The target is a PPC domain-containing protein from Desulfurococcales.

Target sequence: MSAYAVKGVYPVRLERNSLVPDAIATAVLERGLRGGLVLAIGGLKHAELGVYDRGAGRYVVQTLDAAADETLEVAPMLGNYLVTSSGHVSVHLHVNLAWRRGSAAGHLVSGLVDPFLEVFLVEVGDVVREVFFHRDV

Starting binder sequence: MRIRRNDSGGKRQYYLVADDFETGKSAPPSILPFKNAREALRYLREHYSEEEIREIFRNSGISYEEFLEDPDVREL

The predicted pose of the binder on its target:
């Protein structure tokens, strides 16, 4: 089998001051979802991105804070989720963020939503864990 | 491993989060949400020793003593 069906599409509005990826994990479990895609747009007032630092030879966290009159425009947030065999939710997100004078992209370590984040969860099922087995820890 | 806390909507929420960014590796986080502090503590004590729990809170920058004073923990 080389294709898998979409089992449903679940719109989720994350409110101001929600944490990501944490709130996505909550949304996944509350809806009984097992594995799928994350697609989102919206805003963050604070973001921590994992970026590779060649000088340090490892990944480090870049911290971004929106100015008082701005938001870090999320355009887009893309990723996936799966539920591990131990019942944890593994949420893997990359973002492209833009503001008046700059942009940044990378692995989202954490974010704080402002004013909201418009999320679609596209459910596929446990096959996501099977294919991305390195995340079943 | 660490605890994250969020106070959005007037209710305090807790998450147990594992990732490798403290070690300089990039890994997707593994997250277990809890409904309240009582459920979080019950899970932690079921799966970890008290010394391990103290280390988890130490890694999180959250006072374990403050967490234990949460009304949901002290509720009968």
């Amino acid at each position: 089998m080389s294709a898998y069906a979409v089992k449903g599409v679940y719109p989720v509005r994350l409110e101001r001051n929600s944490l990501v990826p944490d709130a996505i994990a909550t949304a996944v479990l509350e809806r009984g979802l097992r594995g799928g895609l994350v697609l989102a747009i919206g805003g963050l007032k604070h973001a921590e991105l994992g970026v590779y630092d060649r000088g340090a030879g490892r990944y480090v966290v870049q911290t971004l804070d929106a100015a008082a009159d701005e938001t870090l425009e999320v355009a887009p947030m893309l990723g996936n989720y799966l539920v591990t065999s131990s019942g944890h939710v593994s949420v893997h997100l990359h973002v492209n963020l833009a503001w008046r004078r700059g942009s940044a992209a990378g692995h989202l370590v954490s974010g704080l939503v402002d004013p909201f984040l418009e999320v679609f969860l596209v459910e596929v099922g446990d096959v996501v864990r099977e294919v991305f087995f390195h995340r079943d820890v | 491993m660490r605890i994250r806390r969020n106070d959005s909507g007037g209710k305090r929420q807790y998450y147990l989060v594992a990732d490798d960014f403290e070690t300089g590796k990039s890994a997707p986080p593994s997250i277990l949400p809890f409904k309240n502090a009582r459920e979080a503590l019950r899970y932690l004590r079921e799966h970890y020793s008290e010394e391990e729990i103290r280390e988890i809170f130490r890694n999180s920058g959250i006072s374990y003593e403050e967490f234990l004073e949460d009304p949901d923990v002290r509720e009968l």

All structures and binding effects here are predictions rather than measurements, and they may be mistaken.

## Trial 1: Position 15

What happens when the binder's second strand changes from Y to F at position 15? Predicted binding is stronger than for the starting design, so this variant becomes the reference, the design that further changes build on.

Both rings rest against the target's D22, suggesting that the hydroxyl is dispensable. Elsewhere, the binder's R4 gains contact with target L19, and its N6 picks up target S18 and a hydrogen bond to the L19 backbone. The benefit may come from a closer fit of the first strand.

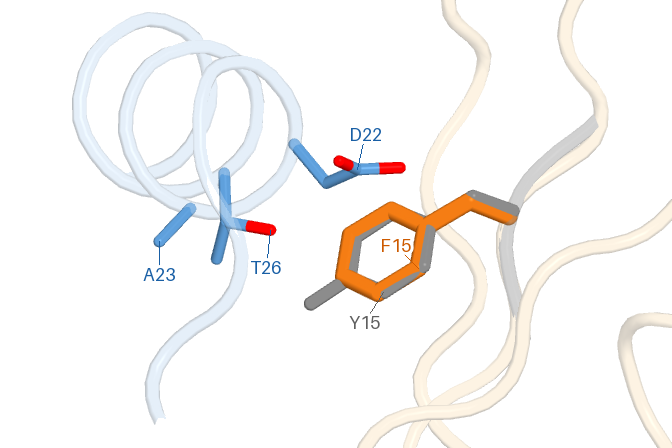
Y to F at position 15, with the old side chain in gray, the new one in orange, and target residues D22, A23 and T26 in blue. Throughout, dashed lines are the polar contacts of just the one model drawn; the text counts only contacts that most of the models share.

## Trial 2: Position 29

How does a change from P to E at position 29, in a binder loop, fare? It ranks worse than the reference and is dropped.

The backbone hydrogen bond to target V91 survives, but the new carboxylate sits near the target's D22, which is also negative. Repulsion is a plausible cause. The binder's R4 also loses its contacts with target L19 and S110.

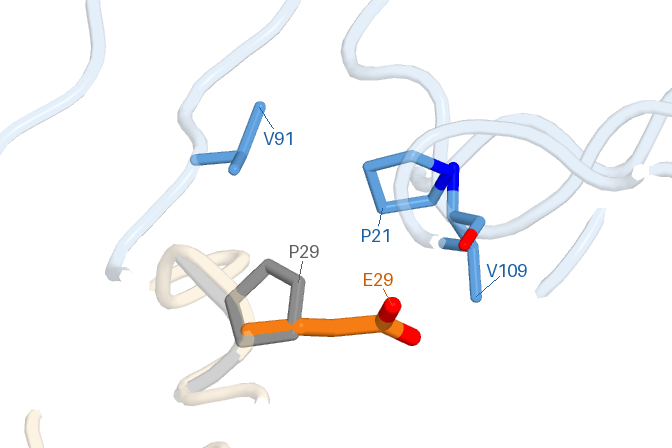
P to E at position 29, beside target residues P21, V91 and V109.

## Trial 3: Position 30

What about S to F at position 30, in the binder's third strand? The variant scores far below the reference.

The small serine hydrogen-bonds to the target's H88. Phenylalanine cannot make that bond and needs much more room, either of which could matter. The complex can no longer be modelled reliably, so the ring's contacts are unknown.

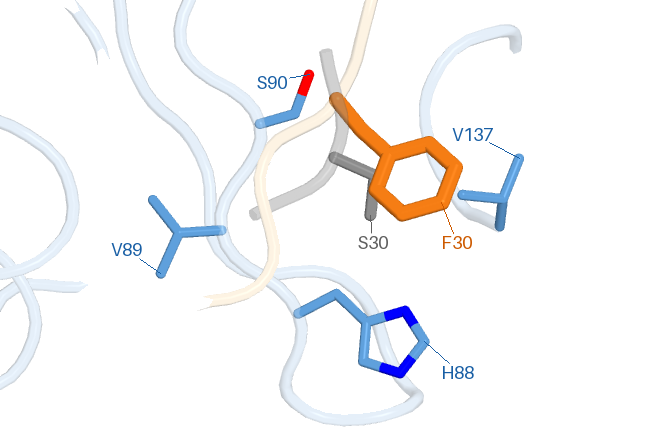
S to F at position 30, near target residues H88, V89, S90 and V137.

## Trial 4: Position 30

And S to L at position 30? This change is computed to be unfavorable, though less so than phenylalanine.

Leucine nestles against target H88, S90 and V137 but gives up serine's hydrogen bond. The binder's Y43 also loses its bond to H88 and its F21 leaves target G50, while its Q13 gains contact with target T26. The added nonpolar contact apparently fails to repay the losses.

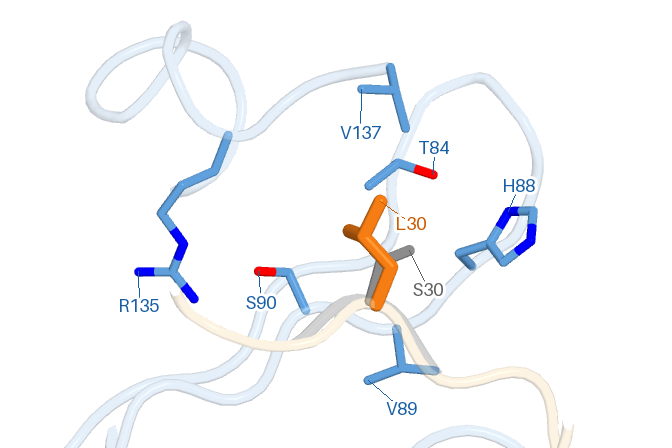
S to L at position 30, among target residues T84, H88, V89, S90, R135 and V137.

## Trial 5: Position 4

What does R to S at position 4, in the binder's first strand, do? Predicted binding is much weaker, and the reference stays.

Arginine lies along the target's L19 and D22, forms a salt bridge with D22 and hydrogen-bonds to S110. Serine has neither the reach nor the charge to do the same, which may be why no dependable placement of the binder emerges.

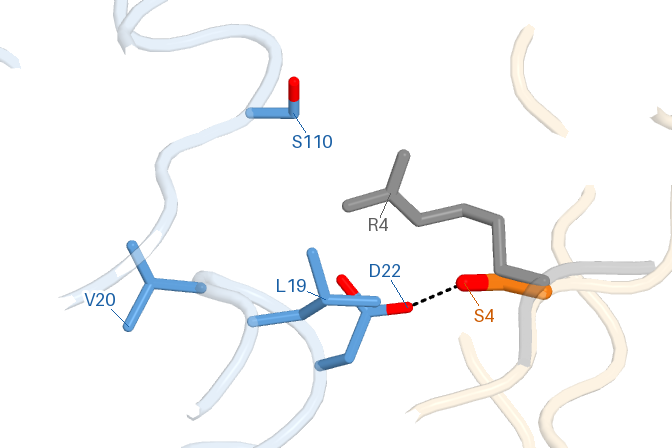
R to S at position 4, with target residues L19, V20, D22 and S110.

## Trial 6: Positions 24 and 30

How does the binder respond to G to T at position 24 together with S to P at position 30? The pair ranks worse than the reference.

Loop position 24 only grazes the target either way. The new proline meets target H88 and V137 without serine's hydrogen bond. The binder's A27 and P28 gain contacts, but its P29 loses the backbone bond to target V91, and its R4 slips from target L19 and S110. Proline may distort the strand edge, although the two changes cannot be separated.

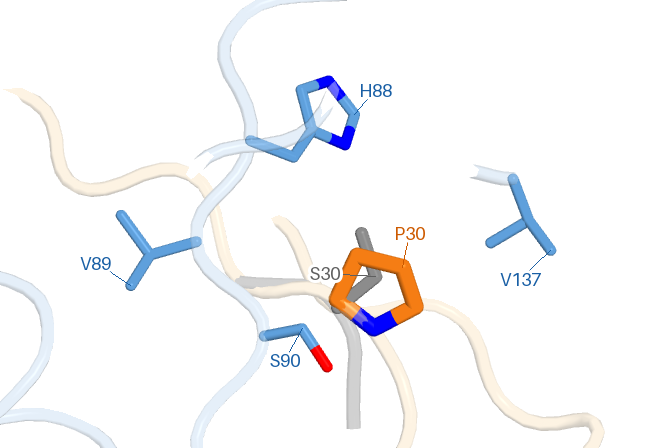
S to P at position 30, next to target residues H88, V89, S90 and V137.

## Trial 7: Positions 4 and 33

What comes of combining R to H at position 4 with P to Q at position 33? The result is a far poorer predicted binder, with no trustworthy model of the complex.

Histidine is shorter than arginine and usually neutral, making it an unlikely salt-bridge partner for target D22. The binder's P33, in the third strand, sat against the target's helical A25, T26 and L29, a largely nonpolar patch that may not suit glutamine. Either change could be responsible.

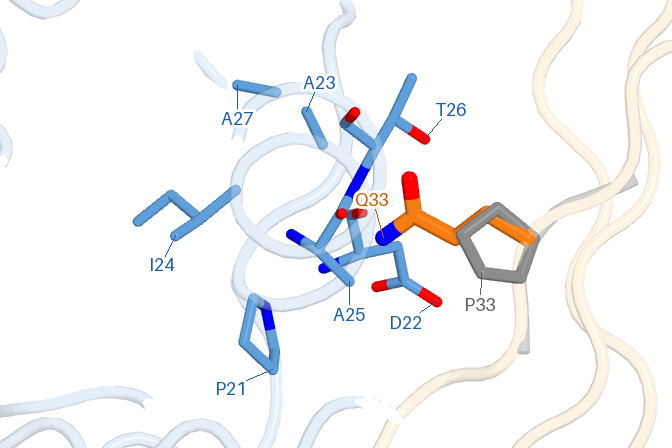
P to Q at position 33, with the variant overlaid on the earlier design's pose, beside target residues P21 through A27.

## Trial 8: Position 15

How does F to I at position 15 compare? It scores far below the reference, and the binder's placement becomes uncertain.

Phenylalanine, like tyrosine before it, lies against target D22. Isoleucine is also hydrophobic, but shorter and branched, so the position appears to need the shape or reach of a ring.

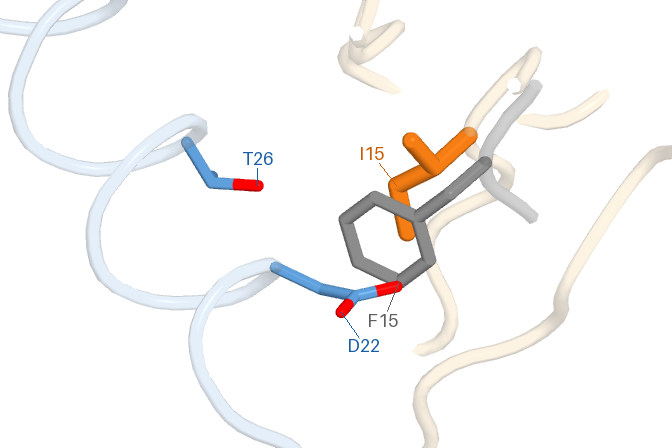
F to I at position 15, near target residues D22 and T26.

## Trial 9: Position 6

What is the effect of N to Q at position 6, in the binder's first strand? Predicted binding is much stronger, and this variant becomes the reference.

Asparagine touches target S18 and L19 and hydrogen-bonds to the backbone of N17 and L19. Glutamine keeps all of this except the bond to N17, so the contacts alone do not explain the gain. Its extra methylene might let the amide meet the target's strand with less strain.

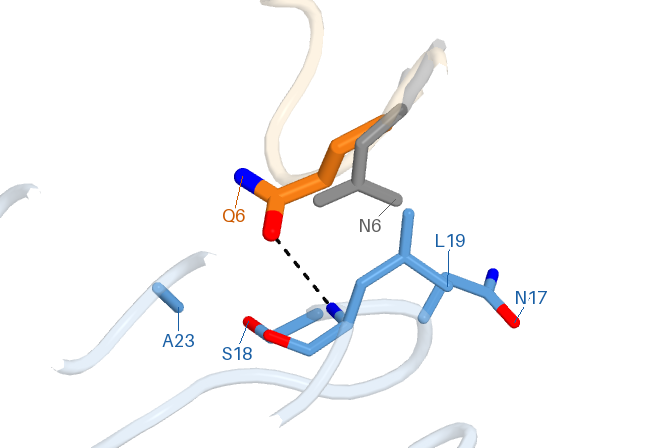
N to Q at position 6, alongside target residues N17, S18, L19 and A23.

## Trial 10: Position 31

What follows from I to M at position 31, in the binder's third strand? The change is computed to be strongly unfavorable and leaves no reliable model of the complex.

Isoleucine fits among the target's P21, D22, A25 and V91, while its backbone pairs with V89. Methionine is nonpolar too, but longer and more flexible. Isoleucine's compact, branched shape may both fill this site and favor the strand geometry needed for pairing.

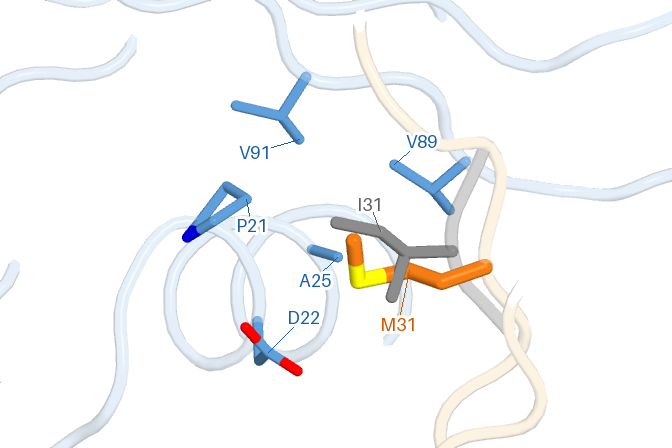
I to M at position 31, surrounded by target residues P21, D22, A25, V89 and V91.

## Trial 11: Positions 28 and 73

How do P to A at position 28 and V to A at position 73 fare together? The variant ranks better, and both changes enter the reference.

In the binder's loop, A28 keeps proline's contacts with target H92 and R135. The neighboring A27 gains a backbone hydrogen bond to target H107, while binder S26 loses contact with target Y59. Removing proline may let the loop settle differently. Position 73, in the fourth helix, has no consistent target contact before or after, but neither change is tested alone, so the credit cannot be assigned.

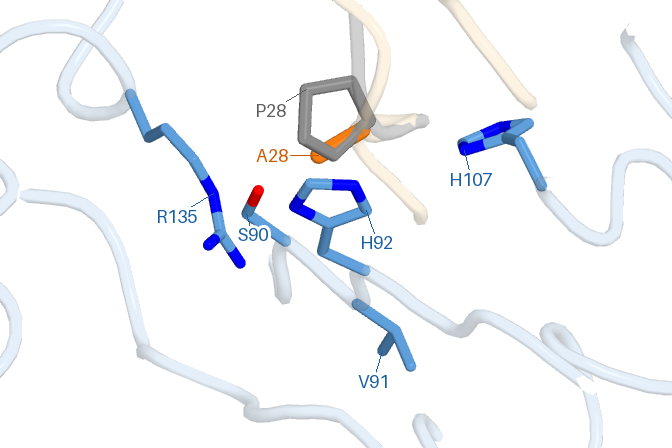
P to A at position 28, with target residues S90, V91, H92, H107 and R135.

## Trial 12: Position 31

What about I to R at position 31? Predicted binding is far weaker, and the model cannot place the binder with confidence.

Although the target's acidic D22 borders this site, the other residues around isoleucine, P21, A25 and V91, are nonpolar. Burying a charge there is probably costly, and the methionine result suggests that a long, flexible shape is already a handicap.

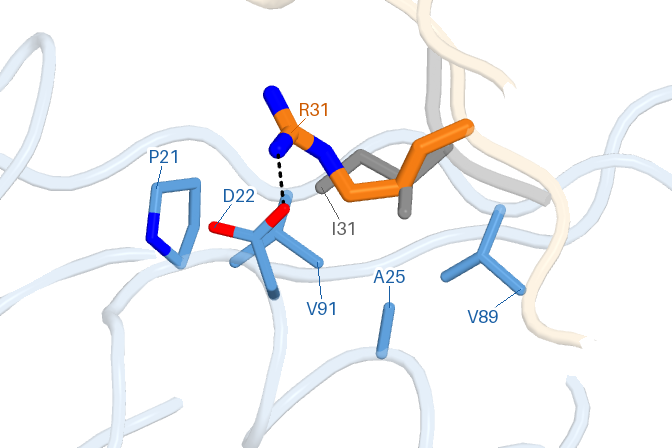
I to R at position 31, amid target residues P21, D22, A25, V89 and V91.

## Trial 13: Position 8

Does S to T at position 8, in the binder's first strand, make a difference? The variant scores about level with the reference, which keeps its serine.

Serine hydrogen-bonds to the backbone of target R16 and touches N17. Threonine retains the N17 contact and adds one with target E15, but lacks the hydrogen bond. The gain and loss seem to cancel.

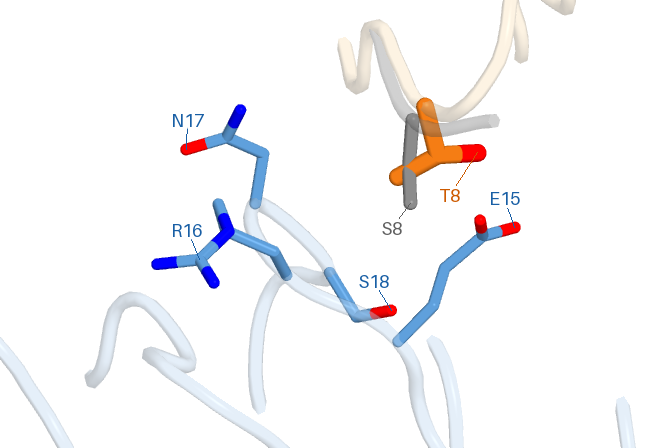
S to T at position 8, beside target residues E15, R16, N17 and S18.

## Trial 14: Position 27

What happens with A to Y at position 27, in the binder's loop? The variant is a poorer predicted binder and is set aside.

Tyrosine reaches target H134, but alanine's backbone hydrogen bond to H107 disappears. The binder's R4 also loses its bond to target S110, and its I31 loses contact with target V91. Accommodating the ring may shift the binder away from more useful contacts.

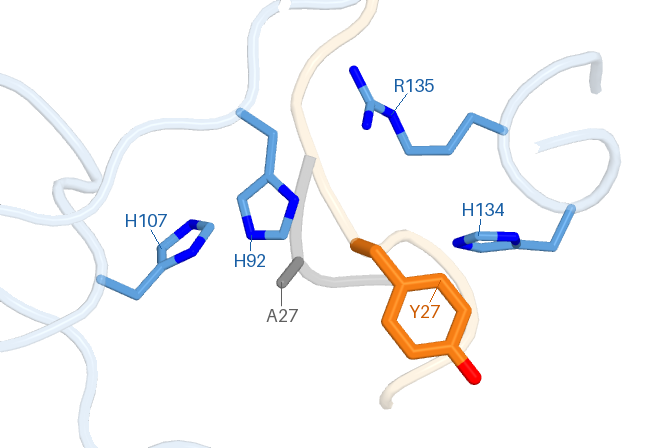
A to Y at position 27, near target residues H92, H107, H134 and R135.

## Trial 15: Positions 4 and 15

Where does R to Y at position 4, combined with F to Y at position 15, leave the design? It ranks far worse, and the predicted arrangement is unreliable.

Both original residues touch target D22. Tyrosine at position 4 cannot form arginine's salt bridge, while tyrosine at position 15 reverses an earlier gain. The lost charge is a likely suspect, but this pair cannot establish that.

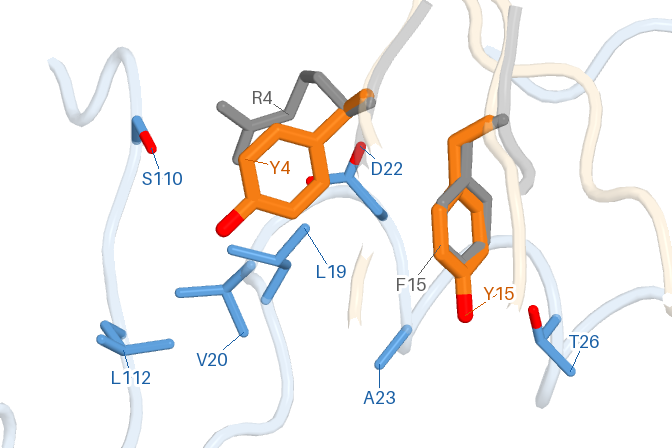
R to Y at position 4 and F to Y at position 15, overlaid on the earlier design's pose, with target residues including L19, D22, T26 and S110.

## Trial 16: Positions 31 and 43

What results from I to F at position 31 plus Y to Q at position 43? Together they are computed to be highly unfavorable, with no convincing model of the complex.

Phenylalanine may be too bulky for isoleucine's place among target P21, A25 and V91. The binder's Y43, in the first helix, only brushes target H88 in this reference, though it could support the binder's own fold. Earlier results point toward position 31 without proving it responsible.

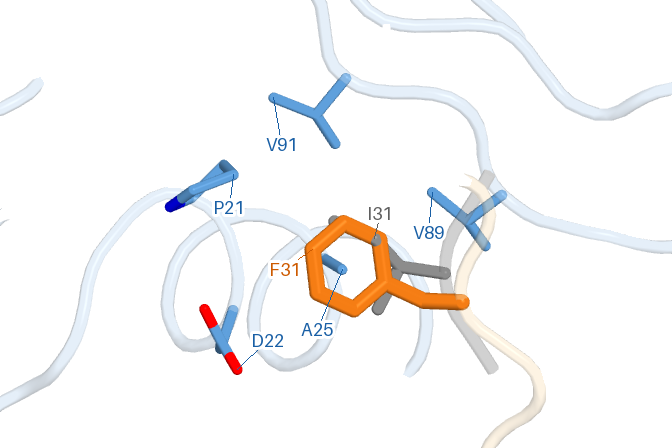
I to F at position 31, among target residues P21, D22, A25, V89 and V91.

## Trial 17: Position 4

What does R to Y at position 4 do on its own? It scores far below the reference, and the binder's position is again unresolved.

This change is therefore enough to cause a large drop even with binder F15 intact. Tyrosine offers bulk and a hydroxyl, but apparently cannot replace a long, positive side chain that engages both D22 and S110 on the target.

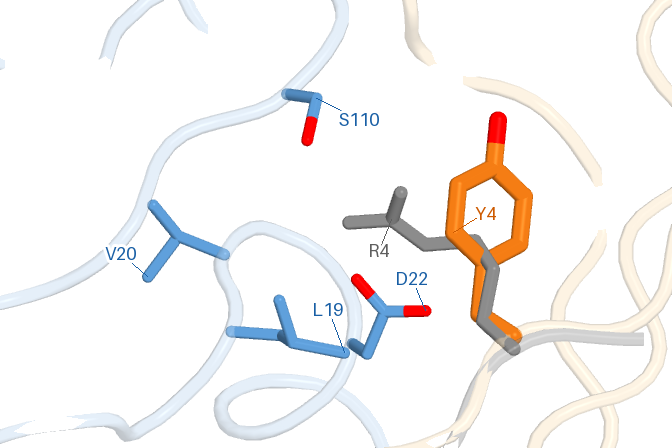
R to Y at position 4, overlaid on the earlier design's pose, with target residues L19, V20, D22 and S110.

## The resulting design

The best design comes from trial 11 and carries N to Q at position 6, Y to F at position 15, P to A at position 28 and V to A at position 73. It ranks far better than the start, and its interface is predicted with confidence.

Final binder sequence: MRIRRQDSGGKRQYFLVADDFETGKSAAPSILPFKNAREALRYLREHYSEEEIREIFRNSGISYEEFLEDPDAREL

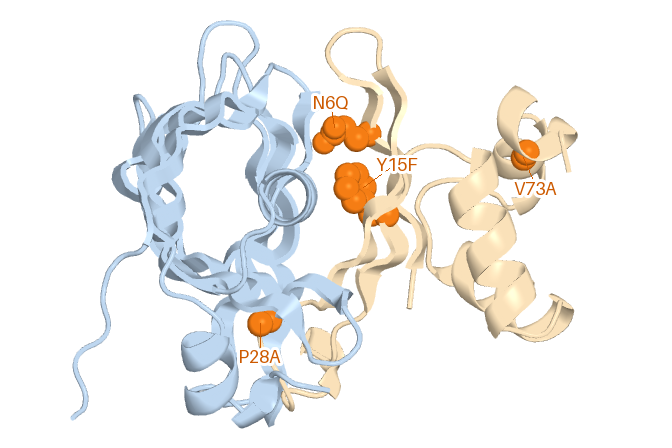
The whole final complex, with the target in pale blue, the binder in pale orange and side chains that differ from the start as orange spheres.

## What this target wants

The predictions favor a binder that gathers around the target's D22, with a long, positive arginine at position 4, a phenylalanine ring at 15 and a compact, branched isoleucine at 31. Every variant that replaces R4 or I31, or removes the ring at 15, scores far below its reference.

Along the target's strand at S18 and L19, they favor glutamine at binder position 6, while nearby position 8 accepts serine or threonine. Binder P29 and I31 pair through their backbones with target V91 and V89, and serine outranks the nonpolar residues tried between them at position 30. Small alanines at 27 and 28 suit the modelled loop beside target H92, H107 and R135. Binder F21, Q13, L32 and P33 round out the interface, though none is tested alone.

The predictions argue against a negative charge at position 29, bulk at 27 or 30, and treating hydrophobic side chains as interchangeable at 15 or 31.